# Side-chain replacements in a nanobody against a YCII-related domain-containing protein

The target is a YCII-related domain-containing protein.

Target sequence: MKYVLYYQSAPDVLEKAPIHGPAHRAYWREFLKNGSLLMIGPFANPEEGAMGIFTTREAAEAFAKEDPFVLNGVVTNWLVREWCECVIPE

Starting nanobody, numbered sequentially along the chain: QVQLVESGGGLVQAGGSLRLSCAASGSTISSYSAGWYRQAPGKQREVVATSSSLGFLYYADSVKGRFTISRDNDKNTVDLQMNNLKPEDTADYYCRAVVTKDRRKADEYWGQGTQVTVSS

Modelled complex:
Amino acid sequence: MKYVLYYQSAPDVLEKAPIHGPAHRAYWREFLKNGSLLMIGPFANPEEGAMGIFTTREAAEAFAKEDPFVLNGVVTNWLVREWCECVIPE
Amino acid sequence: QVQLVESGGGLVQAGGSLRLSCAASGSTISSYSAGWYRQAPGKQREVVATSSSLGFLYYADSVKGRFTISRDNDKNTVDLQMNNLKPEDTADYYCRAVVTKDRRKADEYWGQGTQVTVSS
Repeated sequence: MKYVLYYQSAPDVLEKAPIHGPAHRAYWREFLKNGSLLMIGPFANPEEGAMGIFTTREAAEAFAKEDPFVLNGVVTNWLVREWCECVIPE
Repeated sequence: QVQLVESGGGLVQAGGSLRLSCAASGSTISSYSAGWYRQAPGKQREVVATSSSLGFLYYADSVKGRFTISRDNDKNTVDLQMNNLKPEDTADYYCRAVVTKDRRKADEYWGQGTQVTVSS
């Protein structure tokens, strides 16, 4: 069981993301270090949003609440979904 | 609902130090992401340092190793110790507190600012 955080990008994400990118990267690196964040990145078209994969719901929600991208309006909404990951057979 | 008042700005020679203090009232700062921003004349406001409510710290590259942000939840303050000041640090410095109440908006509060001037 993993927990997927989805972000909805602001209309001006391409202008705002470079400004707040350094703080955002420093922020998710801390969650990588403590092991609660597994993977993170924008979709290929950043205007479509981004996602991150977490080990617990609590970590995903705590991450979103103080992410510089949320606090500075780079993204306008977020939600967490429970993901029942499967092993792909050989 | 939060009021922020900065203090500690002034004129200092290059290489000197200043300590800025941000006193919060109306609510506790402990539940907010709090930080210091600056704006030099003719430039956009930029982040200097932030402290998350969970204790995560961020420093802009231009101040890392020279500035230290700290919280005192008992005094309801967020301070910025500025060492080895450079003329490039000259700006108006602003305290910010921000909290996300729901998924779609954050409550944001700013102080009035305090001027720091670093002479060569």

All structures and changes in binding described here are computed predictions, not measurements.

## Y58F and R103K

If we introduce Y58F in CDR2 and R103K in CDR3, we see looser predicted binding than with the starting design. Binder Y58 originally rests against target helix residues P22, A23 and A26, and binder R103 against target W78. The variant loses a hydroxyl and a guanidinium group and has no reliable pose, so neither replacement can be singled out. The starting design remains the current lead.

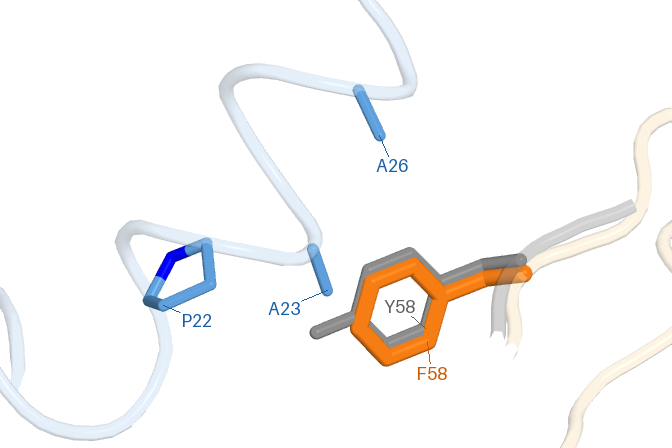
Y58F near target P22, A23 and A26, with the old side chain gray, the new one orange and target residues blue. Each close-up shows one of several predicted models, with close polar atoms joined by dashes; some don't hold up in repeat predictions, and the text doesn't count them.

## R96S

According to the model, R96S in CDR3 likely diminishes binding. Binder R96 hydrogen-bonds to the backbone of target L71 and to target N72. Serine is probably too short to reach these partners, although the variant's placement is too uncertain to confirm this. R96 is kept.

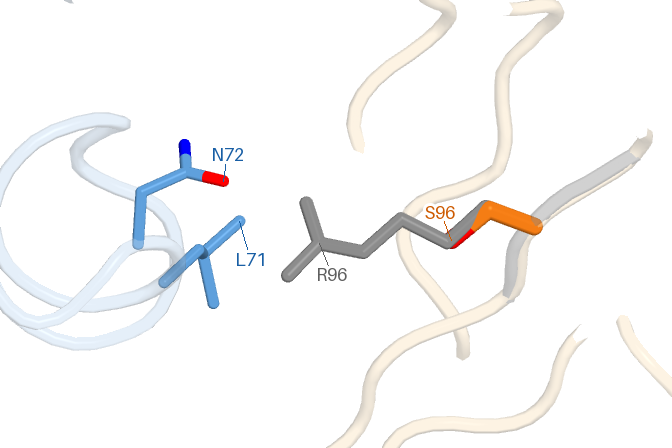
R96S near target L71 and N72, with the two designs superimposed.

## R96G

Following R96G, the complex is predicted to be less stable. Glycine offers no side chain to bond with target L71 or N72, and it makes the binder's backbone more flexible. Again no dependable pose emerges, and the current lead is unchanged.

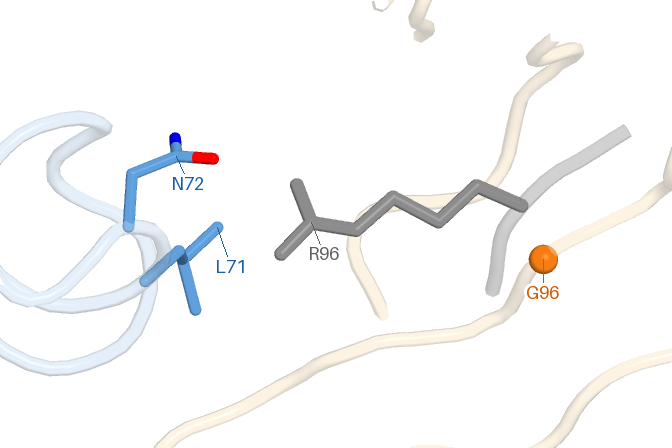
R96G near target L71 and N72.

## A106I

In our computational screen, A106I in CDR3 is predicted to strengthen binding greatly. Binder A106 has no consistent contact with the target, whereas isoleucine reaches target L71. The larger, branched side chain plausibly covers hydrophobic surface that a methyl group leaves exposed. This variant becomes the current lead.

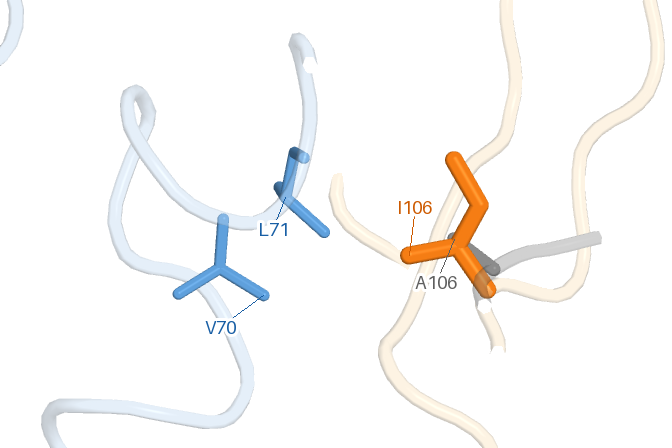
A106I near target V70 and L71.

## Y32W and R96Y

With Y32W in CDR1 and R96Y in CDR3, we see much looser predicted binding. In the current lead, binder Y32 only grazes target E66, while R96 bonds to target L71 and N72. Both replacements bring bulky, rigid rings, and the model cannot place the variant with confidence. Losing R96 is a likely contributor, but the effect of W32 cannot be separated. Neither is retained.

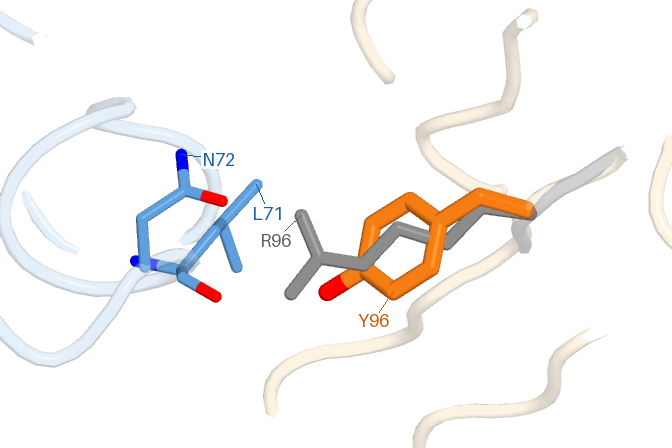
R96Y near target L71 and N72, with the two designs superimposed.

## S53Y and R96K

The model indicates that S53Y in CDR2 together with R96K in CDR3 likely diminishes binding sharply. Binder S53 holds target E66 through both backbone and side-chain hydrogen bonds, an arrangement that tyrosine could crowd. Lysine preserves the charge of R96 but lacks its broad, planar set of hydrogen-bond donors. With no trustworthy pose, either explanation remains possible, and both replacements are dropped.

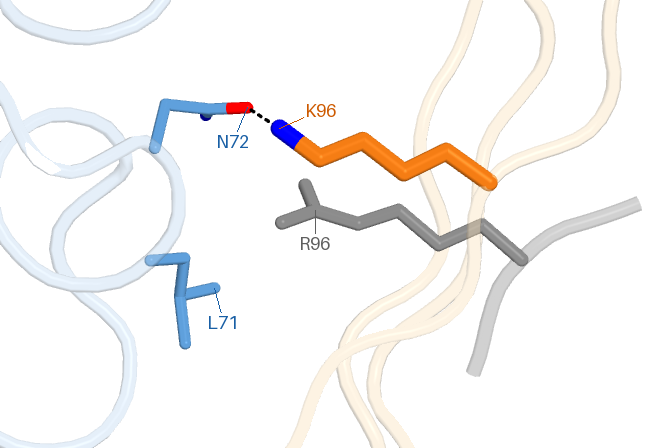
R96K near target L71 and N72.

## V98A

Following V98A in CDR3, the modelled complex is more stable. Alanine still lies against target L71, as valine does, and new packing appears elsewhere: binder R96 with target L71, binder T100 with target V70, and binder R103 with target L79. The smaller side chain may let the loop settle closer to the target. V98A joins A106I in the current lead.

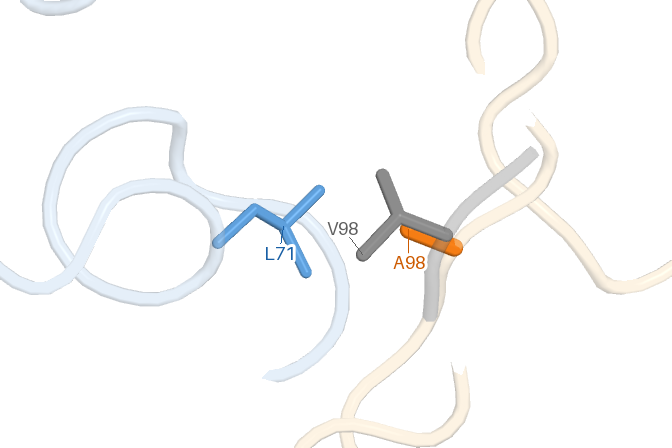
V98A near target L71.

## K101R

In the screen, K101R in CDR3 is predicted to leave binding essentially unchanged. Neither lysine nor arginine makes a persistent target contact here, so exchanging one positive side chain for another has little to act on. The current lead keeps K101.

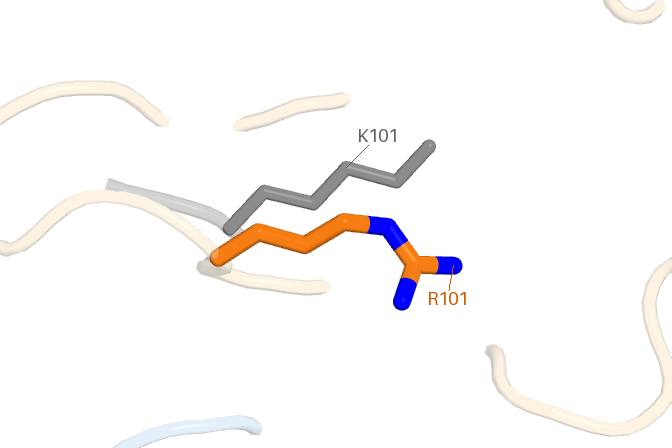
K101R, with no target residue close enough to be drawn.

## F56R

If we introduce F56R in CDR2, predicted binding is looser. Binder F56 packs against target Y27, E30 and F31. Arginine keeps the contacts with Y27 and F31 and forms a salt bridge with E30. Binder Y37 and R103 also gain hydrogen bonds to target N72 and W78, respectively, and binder I106 meets target V70.

However, binder S33 loses its backbone hydrogen bond and packing with target E66, and binder R96 no longer packs against target L71. The new polar contacts apparently do not compensate for these losses and the removal of the aromatic ring. F56 is kept.

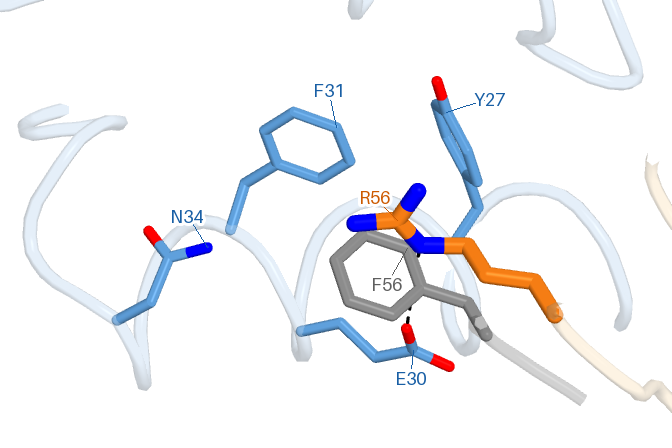
F56R near target Y27, E30, F31 and N34.

## L54R

From what the model says, L54R in CDR2 likely diminishes binding. Binder L54 sits against target F31, whereas arginine only brushes target A62 and E66. The nearby binder F56 also loses F31, picking up target A26. The cost probably comes from uncovering the hydrophobic F31 ring without gaining a salt bridge in return. L54 stays.

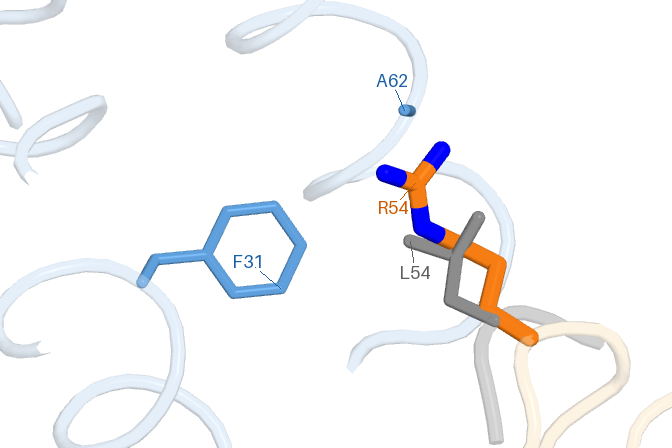
L54R near target F31 and A62.

## T100A and R104W

Following T100A and R104W in CDR3, the complex is predicted to be more stable. Binder A100 preserves threonine's backbone-to-backbone hydrogen bond and packing with target K65, but gives up the contact with target V70. Binder W104 only skims target N77, against which arginine packs.

Between them, binder R103 gains a hydrogen bond to the backbone of target W78. A small adjustment of the loop may explain the gain, but neither replacement can be credited alone. Both enter the current lead.

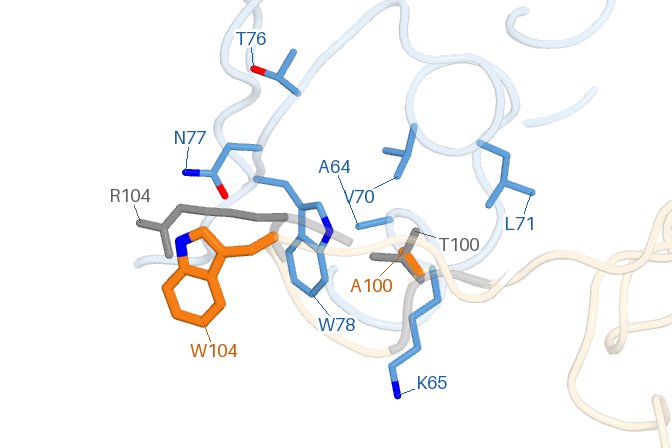
T100A and R104W near target A64, K65, V70, L71, T76, N77 and W78.

## S53D and R96E

In our computational screen, S53D in CDR2 with R96E in CDR3 is predicted to weaken binding severely. Aspartate puts a negative charge where binder S53 bonds to the acidic target E66, which invites repulsion. Glutamate cannot donate the hydrogen bonds that binder R96 makes at target L71 and N72. These explanations are inferences, since the pose is unresolved and the replacements occur together. Neither is carried forward.

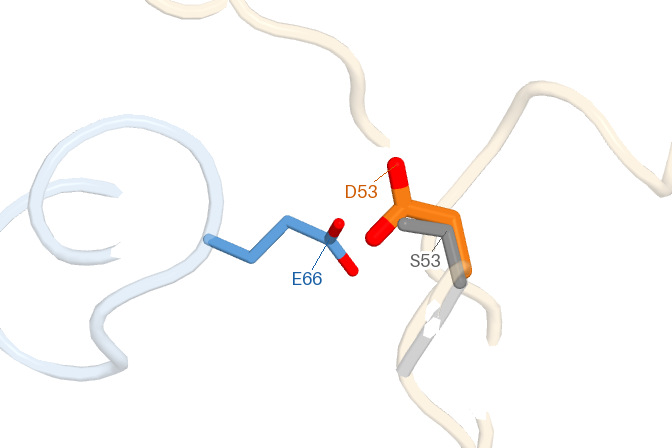
S53D near target E66, with the two designs superimposed.

## K105T

With K105T in CDR3, we see much looser predicted binding. Neither side chain has a lasting target contact, yet the nanobody adopts a different pose. Direct contacts do not explain this result; an effect on loop shape or charge is possible. K105 is kept.

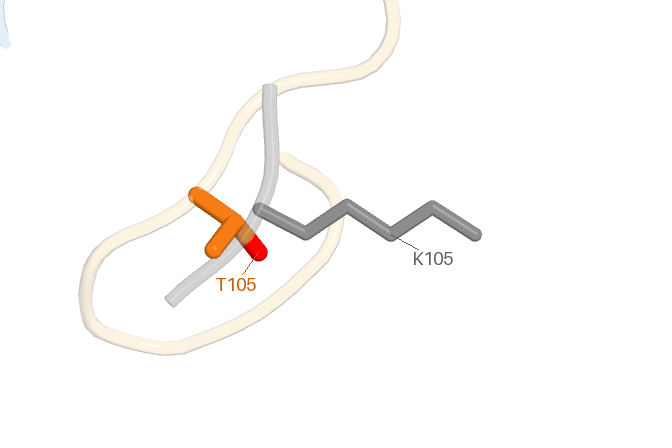
K105T with the two designs superimposed and no target residue close enough to be drawn.

## S52T and K105T

According to the model, S52T in CDR2 combined with K105T in CDR3 likely diminishes binding substantially. The pose again changes: binder S52 lightly touches target E66, whereas T52 lies against target E48. Binder T105 still has no regular partner. K105T alone produces a similar outcome, so this variant says little about S52T, and the current lead stands.

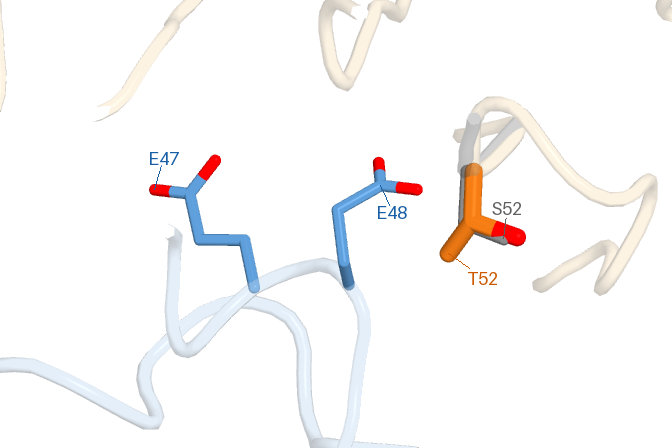
S52T near target E47 and E48, with the two designs superimposed.

## S33A

Following S33A in CDR1, the modelled complex is about equally stable. Binder S33 packs against target E66 and has a backbone hydrogen bond to it, while alanine retains only the packing. A small side chain appears sufficient here, even without that bond. S33 remains in the current lead.

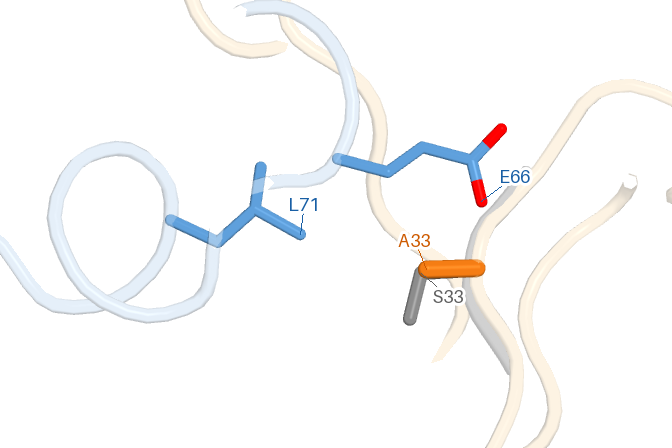
S33A near target E66 and L71.

## R96M

In the screen, R96M in CDR3 is predicted to weaken binding greatly. Methionine is long and flexible and could in principle pack against target L71, but it cannot reproduce arginine's hydrogen bonds to the L71 backbone and target N72. No convincing pose is found. Together with the serine and glycine variants, this suggests that the position needs both reach and hydrogen-bond donors. R96 is retained.

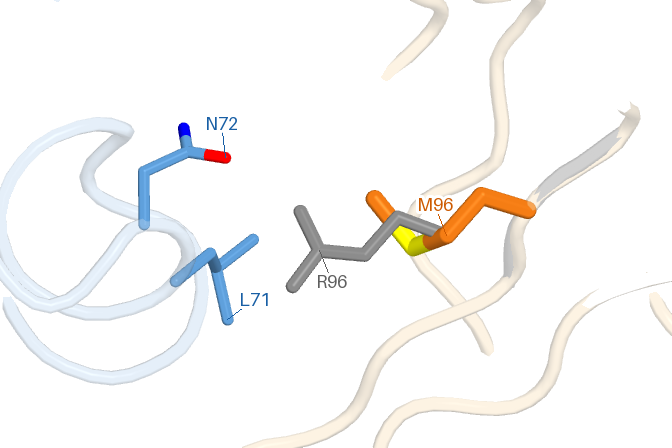
R96M near target L71 and N72, with the two designs superimposed.

## W104I

If we introduce W104I in CDR3, predicted binding holds steady. Both side chains make only marginal contact with target N77, so the indole ring does not appear to supply a specific interaction. The current lead keeps W104.

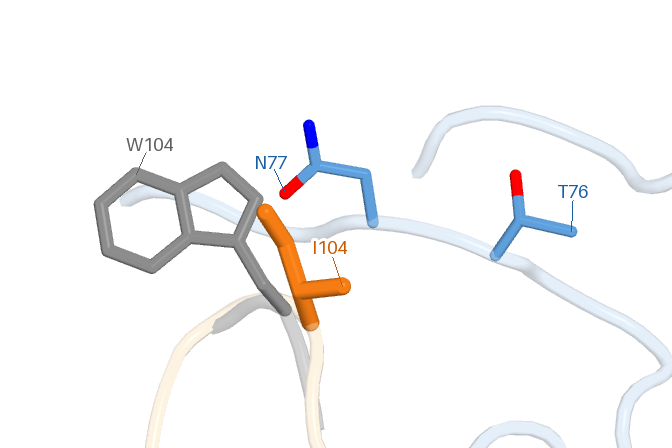
W104I near target T76 and N77.

## A100S

From what the model says, A100S in CDR3 likely has little effect on binding. Serine keeps the backbone hydrogen bond and packing with target K65 and adds a hydrogen bond to target W78. Binder L54 also packs against target F31 in this variant. These additions bring no clear benefit, perhaps because the hydroxyl trades bonds to water for its bond to the target. A100 is kept.

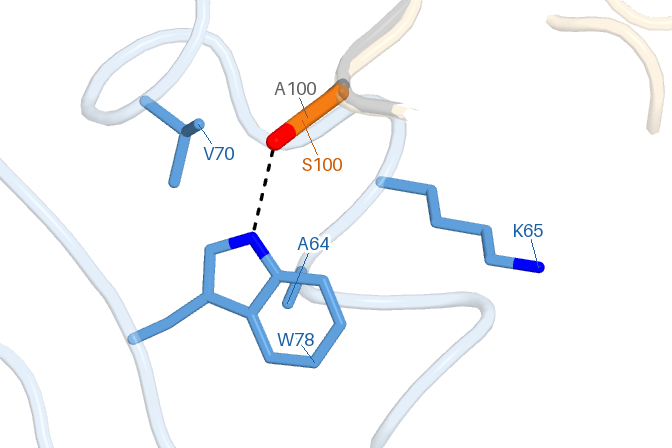
A100S near target A64, K65, V70 and W78.

## The final design and the target's preferences

The best design overall carries V98A, T100A, R104W and A106I, all in CDR3. It has a confidently modelled interface and is predicted to bind far better than the starting nanobody.

Final sequence: QVQLVESGGGLVQAGGSLRLSCAASGSTISSYSAGWYRQAPGKQREVVATSSSLGFLYYADSVKGRFTISRDNDKNTVDLQMNNLKPEDTADYYCRAAVAKDRWKIDEYWGQGTQVTVSS

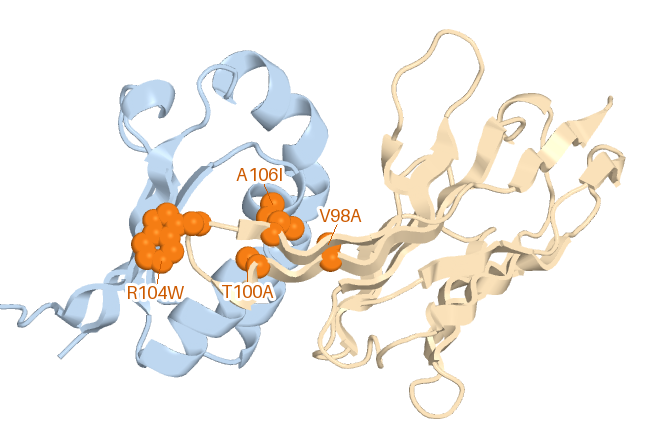
The whole final complex, with the target pale blue, the binder pale orange and the side chains that differ from the start as orange spheres.

The predictions favor close packing around target L71, with a larger hydrophobic side chain at binder position 106, a small one at 98, and arginine at 96 bonding to the L71 backbone and target N72. Every variant lacking R96 loses a reliable pose. Further along CDR3, binder V99 and A100 meet target K65, with alanine or serine serving equally at 100. Binder R103 engages target W78 and L79, while position 104 accepts tryptophan or isoleucine.

On the CDR2 side, the predictions favor hydrophobic residues at binder positions 54 and 56, near target F31, and support keeping binder Y58 against target P22, A23 and A26. Target E66 is met by small residues: serine or alanine at binder position 33 and a hydrogen-bonding serine at 53. The evidence for keeping S53, Y58 and R103 is less direct, because each is replaced only in a pair.

The changes to avoid, on these predictions, are replacing binder R96, placing arginine at 54 or 56, and substituting threonine for K105 despite its lack of target contacts. An added salt bridge or hydrogen bond does not by itself ensure stronger predicted binding to this target.